# Shaping a nanobody against an SSI family proteinase inhibitor

An arginine projects from a strand of the target, an SSI family serine proteinase inhibitor from Allokutzneria. Its side chain offers a binder a positive charge, hydrogen-bond donors and a long stem to lie against.

Target sequence: MLRNRLPGLVLTVGAVVFSLTPTPAVAETATGAPSVLALSVADEREGTPARRVTLTCDPTGGNHPFAGPACLQLAKVEGNFTRLNVGLDPHCTKEYAPRTVTAHGFWRGTRITHRATYANGCLAEARTDAVFRF

Starting nanobody (VHH): EVQLQASGGGFVQPGGSLRLSCAASGATSGAYITGWFRQAPGKEREFVSAITWDGRTRHYYADSVKGRFTISRDNSKNTVYLQMNSLRAEDTATYYCAWYVESSSGPFEEYWGQGTQVTVSS

In silico complex, binder last:
Amino acid sequence: MLRNRLPGLVLTVGAVVFSLTPTPAVAETATGAPSVLALSVADEREGTPARRVTLTCDPTGGNHPFAGPACLQLAKVEGNFTRLNVGLDPHCTKEYAPRTVTAHGFWRGTRITHRATYANGCLAEARTDAVFRF
Amino acid sequence: EVQLQASGGGFVQPGGSLRLSCAASGATSGAYITGWFRQAPGKEREFVSAITWDGRTRHYYADSVKGRFTISRDNSKNTVYLQMNSLRAEDTATYYCAWYVESSSGPFEEYWGQGTQVTVSS
Repeated sequence: MLRNRLPGLVLTVGAVVFSLTPTPAVAETATGAPSVLALSVADEREGTPARRVTLTCDPTGGNHPFAGPACLQLAKVEGNFTRLNVGLDPHCTKEYAPRTVTAHGFWRGTRITHRATYANGCLAEARTDAVFRF
Repeated sequence: EVQLQASGGGFVQPGGSLRLSCAASGATSGAYITGWFRQAPGKEREFVSAITWDGRTRHYYADSVKGRFTISRDNSKNTVYLQMNSLRAEDTATYYCAWYVESSSGPFEEYWGQGTQVTVSS
């Protein structure tokens, strides 16, 4: 019987190292900072001025007409605007009337810079819920 | 285009005070959000304080500076101030001001000043 002298060495070392990498992403460091955001919505082909609001969270405020719901929806995605309503399958027309949304400021002390363009307003509202409804 | 000049940094003993200024030049139709951030070597830039205006003035502070720092704005001078009292070694950082300004018809625009150094050392 030909046995390697180290049959047990191959198994344990590699697998353990990669699986124990910590995920400390959501430490308690951000809980003591407010969220203050400048939000805008522009209908690109309409030639109208962008609509603009401020939104604050913790405490909820600003001149956003749906500040409460907007703060809750952002909290669900930990302030990651790209994760708003991901996976929703809206029944929108294919009409091309592009709407661009922006967010600037900070979420629980972390700087936010976000820009997204949707093919039309139906898609923009479906993908962003209350956050860009103003 | 808006340009921001931050000033007022320096060296101070623990327990001392400094006043930072952030003056805006260029066309500003109104800033809804203005604030201060800081960055120590090897750390991420962190929020310090903000002042907002949309018909009412509101003031915001990171928990680490509440009761010690006061933000204010003088609209006639397009200047935001940060009064820093009871300074501690952990307040040592480069301080940056940021203005989030309405454009005439577009989205908010973000402007940053040059940093001003604050060093708190015994």

All structures and outcomes here are computer predictions, not measurements. Residues are numbered sequentially along each chain, without an antibody numbering scheme.

The arginine, target Arg52, initially meets the nanobody's CDR3 loop. CDR1 and CDR2 lie near target Val36 and Thr54, while framework residues cover target Phe106 and Arg111. Each trial starts from the best design so far and is compared with it.

## Trial 1: Y32V/W53N/F108Y

Binder Tyr32 in CDR1 and Trp53 in CDR2 have no stable contact with the target, while Phe108 in CDR3 rests against target Ala38, Leu39 and Arg52. The variant scores above the starting design, and all three changes are carried forward.

Val32 now meets target Thr54, and Asn53 remains unengaged. Tyr108 keeps the ring's contacts and adds a hydrogen bond to the backbone of target Val53. Either new contact could help, but no single change can be credited.

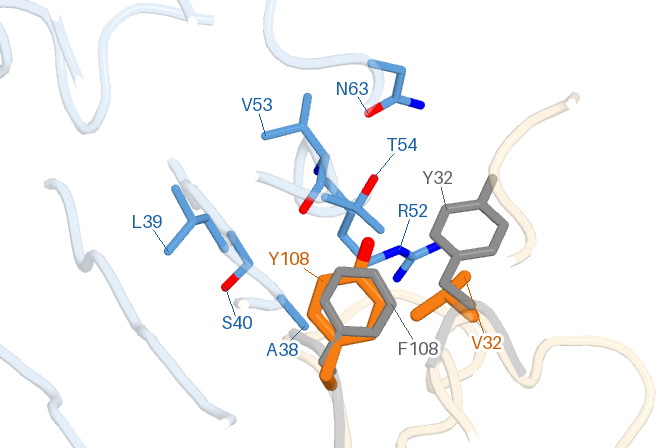
F108Y and Y32V, with old side chains in gray, new ones in orange, and target residues including Ala38, Arg52, Val53 and Thr54 in blue. Each close-up shows one of several predicted models, with close polar atoms joined by dashes; the text follows the consensus of the predictions, so the two can differ.

## Trial 2: E102D/S103L/S105N

In CDR3, Glu102 forms a salt bridge with target Arg52, the Ser103 backbone hydrogen-bonds to the same arginine, and Ser105 contacts target Pro49 and Ala50. The set is predicted to be harmless but offers no gain, so it is not kept.

Asp102 preserves the salt bridge. Leu103 loses its bond to the arginine, while the Asn105 backbone gains one. These exchanges may roughly cancel.

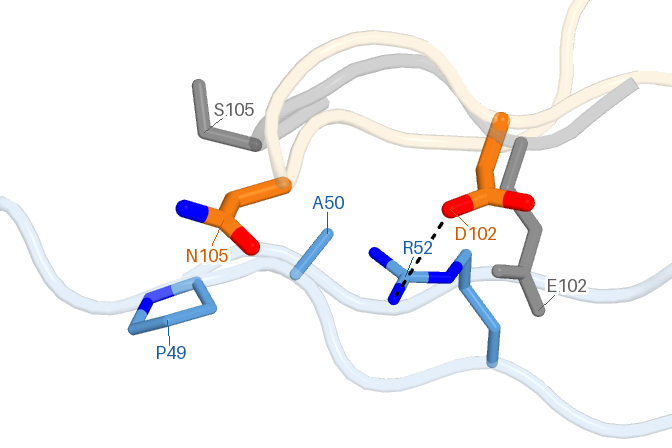
S105N and E102D beside target Pro49, Ala50 and Arg52.

## Trial 3: P107L

Pro107 in CDR3 lies against target Thr102. Leucine here is expected to enhance affinity, and the variant becomes the best design so far.

Leu107 settles on target Ser40 and Ala42, whose small side chains plausibly leave room for a larger nonpolar group. The backbone of binder Tyr108 gains a hydrogen bond to target Ser40, and that of framework Phe47 gains one to target Gly109. Binder Ser103 and Ser105 give up contacts, apparently at an affordable cost.

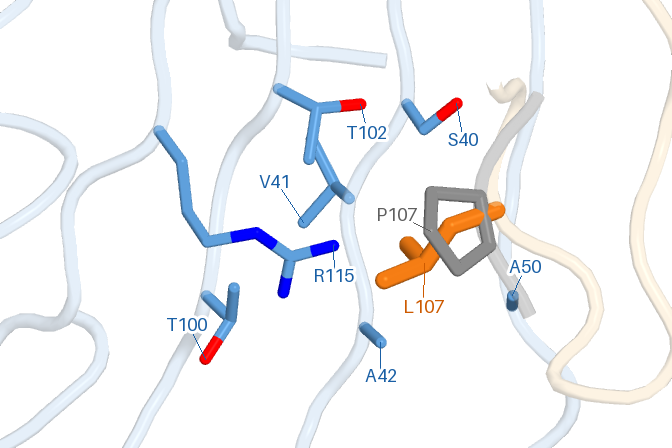
P107L among target Ser40, Ala42 and Thr102.

## Trial 4: V32I/S105V/L107F

Binder Val32 touches target Thr54, Ser105 only grazes target Ala50, and Leu107 covers target Ser40 and Ala42. Together the changes are predicted to be harmful and are dropped.

Ile32 and Val105 behave much like the residues they replace, and Phe107 extends to target Thr100 and Thr102. Binder Ile33, however, loses target Leu37. Disturbed CDR1 packing is a possible cause, though this trial cannot separate the changes.

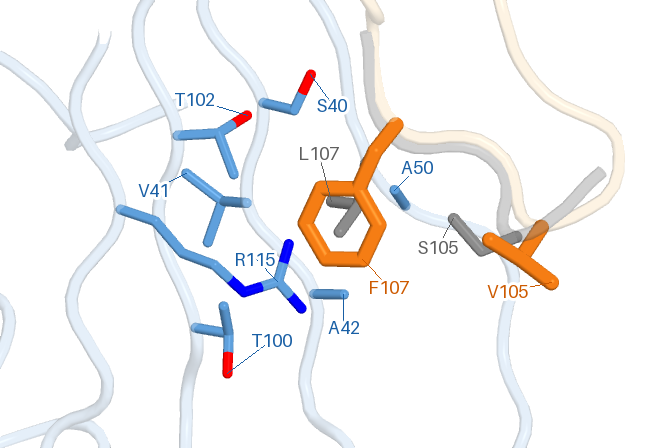
L107F and S105V with target Ser40, Ala42, Ala50, Thr100 and Thr102.

## Trial 5: T52F

Thr52 in CDR2 sits against target Val36. With phenylalanine in its place, the nanobody scores below the best design so far, so threonine stays.

The ring keeps that contact and also reaches target Thr54, Thr56 and Gly62. Meanwhile, binder Phe47, Asp54 and Asp63 lose hydrogen bonds to the target. The added bulk seems to gain local contact at the expense of the wider fit.

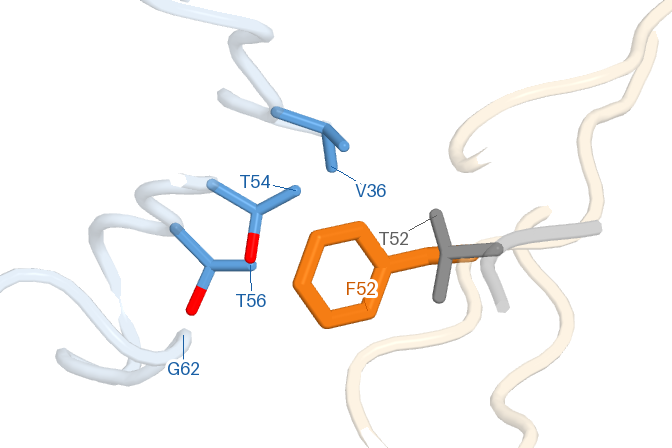
T52F near target Val36, Thr54, Thr56 and Gly62.

## Trial 6: Y100H

Tyr100 in CDR3 lies across target His104 and Gly105. Histidine is expected to reduce affinity and is not adopted.

His100 still meets target His104 but no longer reaches Gly105. A glycine leaves its backbone exposed, and the smaller, more polar ring may cover that surface less well.

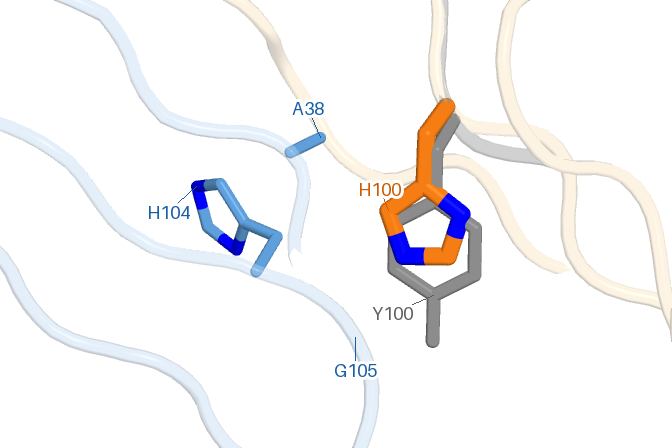
Y100H beside target Ala38, His104 and Gly105.

## Trial 7: L107N

Binder Leu107, which rests on target Ser40 and Ala42, becomes a polar residue of similar size. The change is predicted to be harmful, and leucine is retained.

Asn107 trades that packing for a hydrogen bond to target Thr102, while binder Val32 and Phe47 lose contacts. An amide must shed water to make such a bond, so it probably repays less than nonpolar coverage does here.

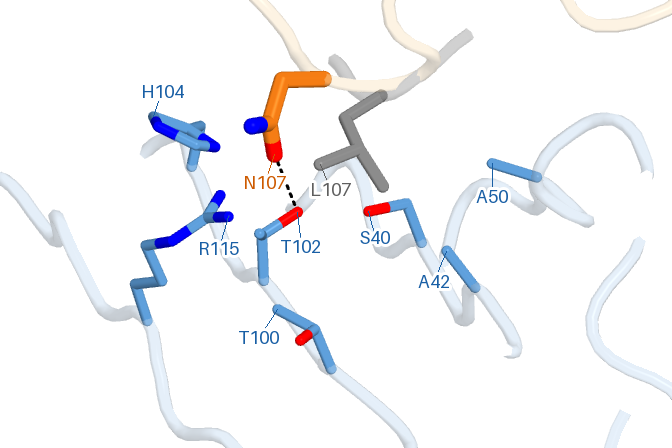
L107N with target Ser40, Ala42 and Thr102.

## Trial 8: A50Y

Binder Ala50 in CDR2 places its methyl group against target Phe106. The tyrosine variant scores below the best design so far and is set aside.

Tyr50 contacts target Pro34 and Val36 instead. Binder Tyr60 loses target Val36, and binder Phe47 loses target Gly109, which suggests that the large ring crowds its neighbors.

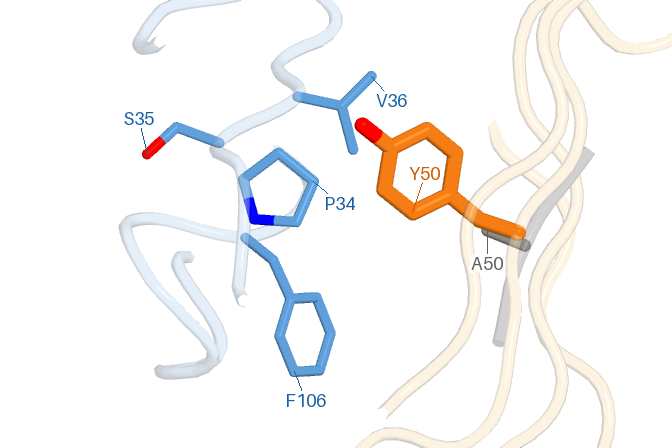
A50Y among target Pro34, Val36 and Phe106.

## Trial 9: A50V/D54Q/E102W

Binder Ala50 touches target Phe106, Asp54 in CDR2 hydrogen-bonds to target Thr54, and Glu102 pairs with target Arg52. This combination is expected to reduce affinity greatly and is discarded.

The nanobody shifts on the target. Val50 has no lasting contact, although Gln54 keeps the hydrogen bond. Trp102 lies against target Ser40 and Arg52 but cannot form a salt bridge. Lost charge pairing and added bulk could both contribute.

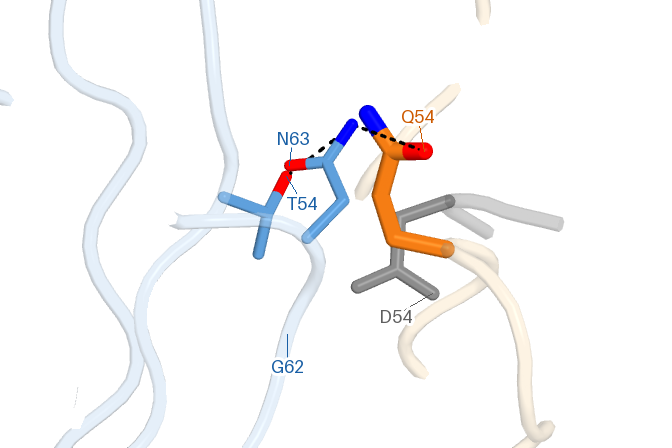
D54Q near target Thr54, Gly62 and Asn63.

## Trial 10: Y108D

Binder Tyr108 nestles against target Ala38, Leu39 and Arg52, and its backbone hydrogen-bonds to target Ser40 and His104. Aspartate is predicted to be harmful here, so tyrosine remains.

Asp108 keeps the backbone bonds and forms a salt bridge with target Arg52, but of the packing partners only target Ala38 is left. Binder Gly106 also loses its bond to the arginine. The new charge pair apparently cannot replace the ring's broad contact.

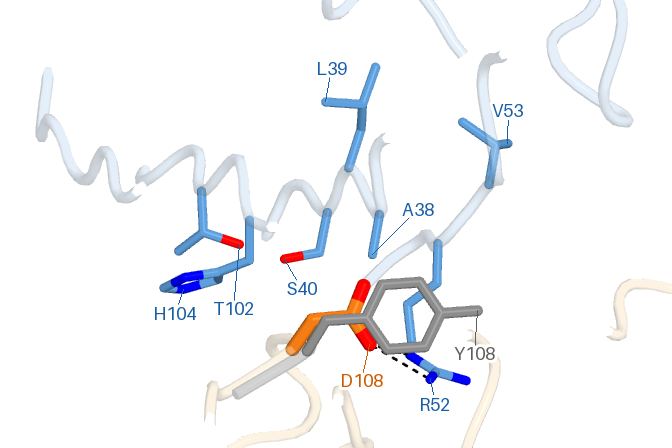
Y108D with target Ala38, Leu39, Ser40, Arg52 and His104.

## Trial 11: Y108I

The same tyrosine, spanning target Ala38, Leu39 and Arg52, now gives way to a branched hydrocarbon. The result scores below the best design so far and is not kept.

Ile108 touches target Ala38, Arg52 and His104, but misses Leu39 and lacks the tyrosine's backbone hydrogen bonds. Nonpolar character alone seems insufficient, and shape probably matters too.

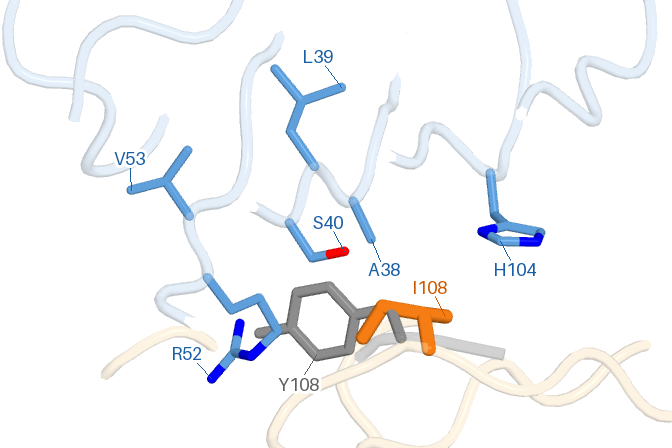
Y108I beside target Ala38, Leu39, Arg52 and His104.

## Trial 12: Y108N

A small neutral amide replaces the binder's Tyr108 ring on target Ala38, Leu39 and Arg52. This change is expected to reduce affinity, and tyrosine again stays.

Asn108 contacts target Ala38, Ser40 and Arg52, retains the backbone bonds, and hydrogen-bonds to the backbone of target Leu39. Binder Phe47 loses its bond to target Gly109. Taken with aspartate and isoleucine, the result suggests that this position benefits from a broad aromatic surface.

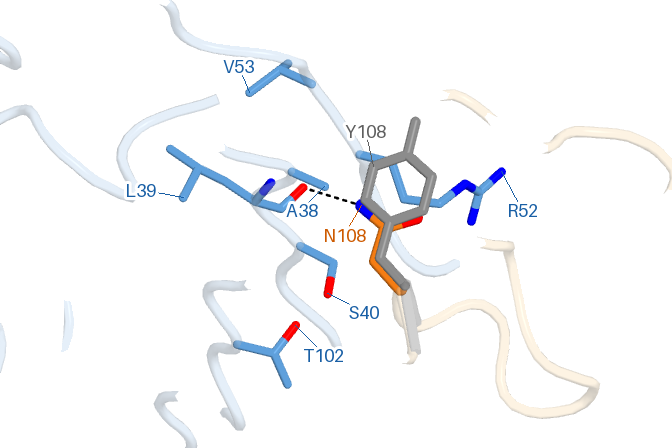
Y108N among target Ala38, Leu39, Ser40 and Arg52.

## Trial 13: V32D/I33V/Y100Q

Binder Val32 meets target Thr54, Ile33 spans target Val36, Leu37 and Ala38, and Tyr100 covers target His104 and Gly105. The set is predicted to be harmful and is dropped.

Asp32 hardly reaches the threonine, Val33 keeps only target Ala38, and Gln100 touches target Ala38 and His104 but not Gly105. Thinner nonpolar coverage is a likely explanation, although each change's share is unknown.

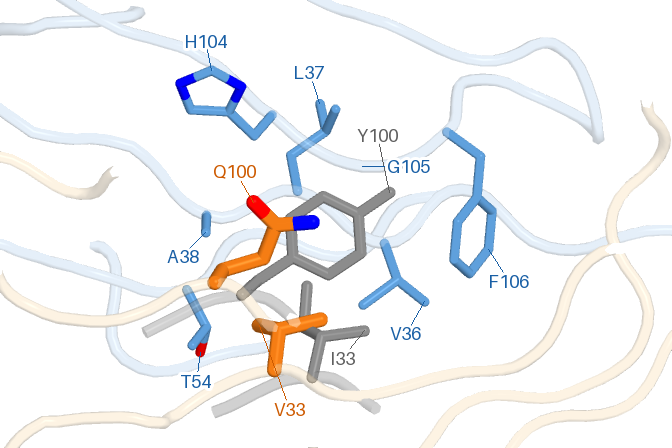
I33V and Y100Q with target Val36, Leu37, Ala38, His104 and Gly105.

## Trial 14: S105V/G106K/L107V

In CDR3, Ser105 brushes target Ala50, the Gly106 backbone bonds to target Arg52, and Leu107 lies on target Ser40 and Ala42. The altered loop scores below the best design so far and is not adopted.

Val105 and Lys106 find no stable partner, while Val107 moves over to target Arg52. Replacing a flexible glycine may reshape the loop, and lysine near arginine may be unfavorable, but neither effect is isolated.

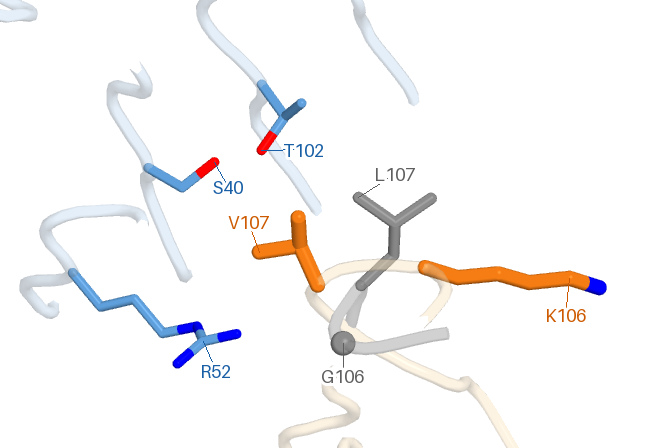
L107V and G106K near target Ser40, Arg52 and Thr102, with the old binder superimposed on the new pose.

## Trial 15: Y100W

Binder Tyr100, on target His104 and Gly105, is exchanged for a larger aromatic residue. Tryptophan is expected to reduce affinity, so tyrosine is kept.

Trp100 touches the same residues, while binder Asp63 loses a backbone hydrogen bond to target Gly32. The local contacts do not explain the result.

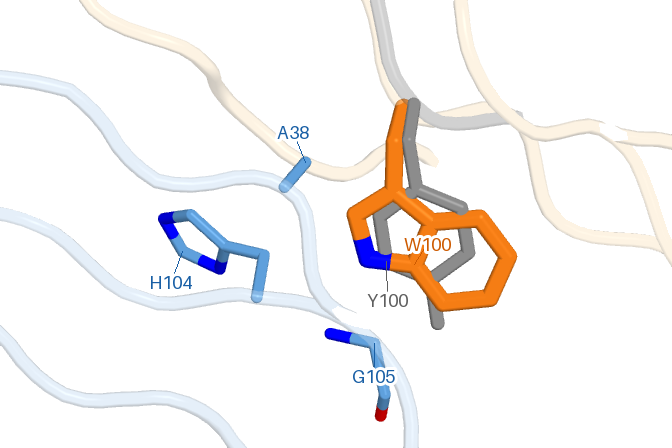
Y100W beside target Ala38, His104 and Gly105.

## Trial 16: L107F

Binder Leu107, over target Ser40 and Ala42, becomes phenylalanine with no accompanying changes. The variant scores about level with the best design so far, which keeps its leucine.

Phe107 retains these contacts and adds target Thr100 and Thr102 without predicted benefit. Either large nonpolar side chain seems to suit the position. The decline in trial 4 therefore probably involves V32I, S105V or their combination with the ring.

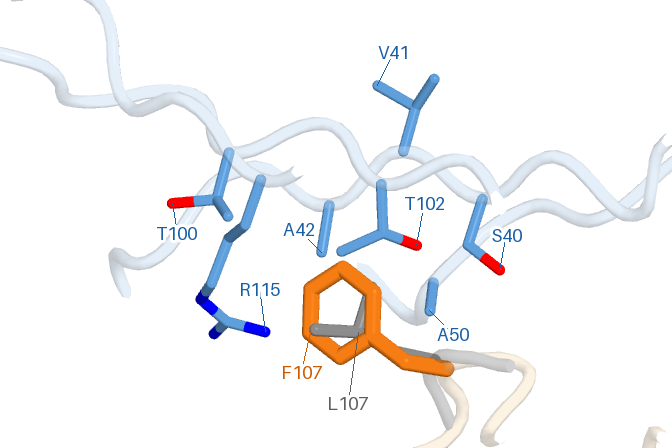
L107F with target Ser40, Ala42, Thr100 and Thr102.

## Trial 17: D54Y/E102W/E109Q

Binder Asp54 hydrogen-bonds to target Thr54, while Glu102 and Glu109 in CDR3 form salt bridges with target Arg52 and Arg115, respectively. Replacing all three acids is predicted to be very harmful, and the variant is discarded.

Tyr54 only skims target Thr54 and Asn63, Trp102 leans on target Arg52, and Gln109 scarcely meets target His104. Loss of the hydrogen bond and salt bridges is a plausible cause. Trial 9 shares both E102W and a steep decline, which casts suspicion on that change without isolating it.

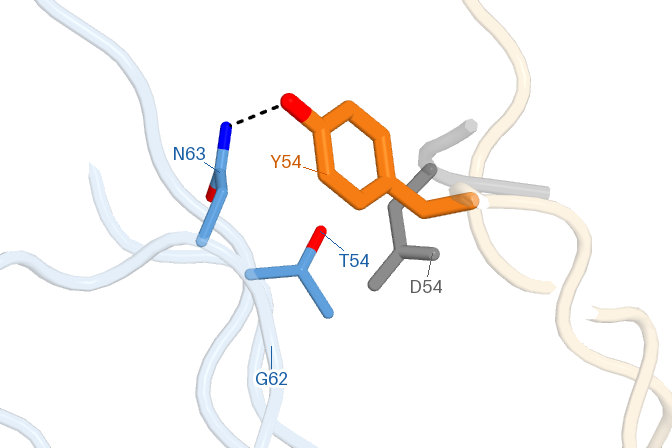
D54Y near target Thr54, Gly62 and Asn63.

## Trial 18: A50L

Binder Ala50, against target Phe106, gains a longer aliphatic side chain. The leucine variant scores below the best design so far, and alanine stays.

Leu50 still touches the phenylalanine, but binder Ile33 loses target Ala38 and binder Phe47 loses target Gly109. That second loss also accompanies tyrosine and valine at this position, suggesting little room for a larger side chain.

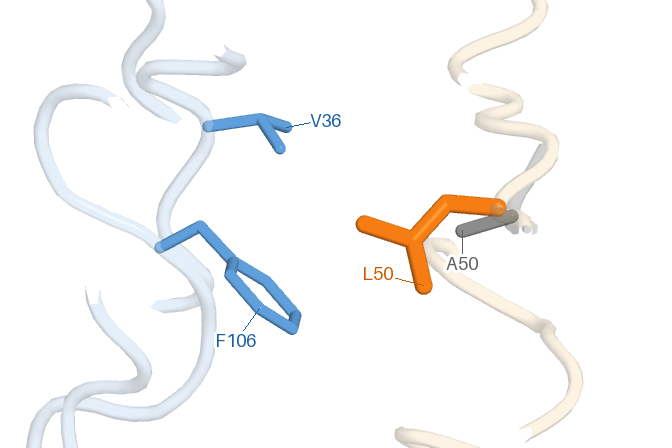
A50L beside target Val36 and Phe106, with the old binder superimposed on the new pose.

## The final design: Y32V/W53N/P107L/F108Y

The best design overall combines the changes of trials 1 and 3. It scores far above the starting nanobody, and its interface is predicted with confidence.

Final sequence: EVQLQASGGGFVQPGGSLRLSCAASGATSGAVITGWFRQAPGKEREFVSAITNDGRTRHYYADSVKGRFTISRDNSKNTVYLQMNSLRAEDTATYYCAWYVESSSGLYEEYWGQGTQVTVSS

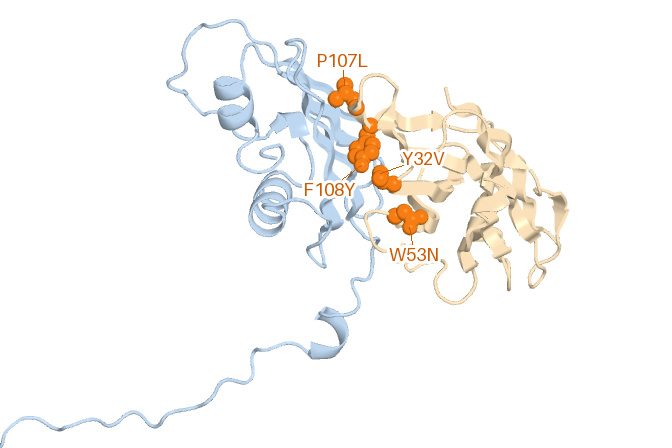
The whole final complex, with the target in pale blue, the binder in pale orange, and side chains that differ from the start as orange spheres.

## What this target wants from a binder

The predictions favor nonpolar coverage of the target's strands. Binder position 107 suits leucine or phenylalanine over target Ser40 and Ala42, and position 108 suits tyrosine against target Ala38, Leu39 and Arg52. At binder position 100, tyrosine is preferred to histidine or tryptophan. Binder Val32 and Ile33 extend the coverage, although they are tested only in combinations.

Around this packing, the favored design keeps binder Glu102, Glu109 and Glu110 paired with target Arg52, Arg115 and Arg111, respectively. Binder Asp54 bonds to target Thr54, and the Gly106 backbone to target Arg52. Framework Phe37, Phe47 and Trp112 cover the target loop bearing Phe106 and Arg111. Support for these residues comes only from modelled contacts and, for some, grouped changes.

The predictions disfavor added bulk at binder Ala50 and Thr52, small polar replacements at positions 107 and 108, and removal of several interface acids together. A new contact is a poor guide by itself, since several variants gain one while losing others across the interface.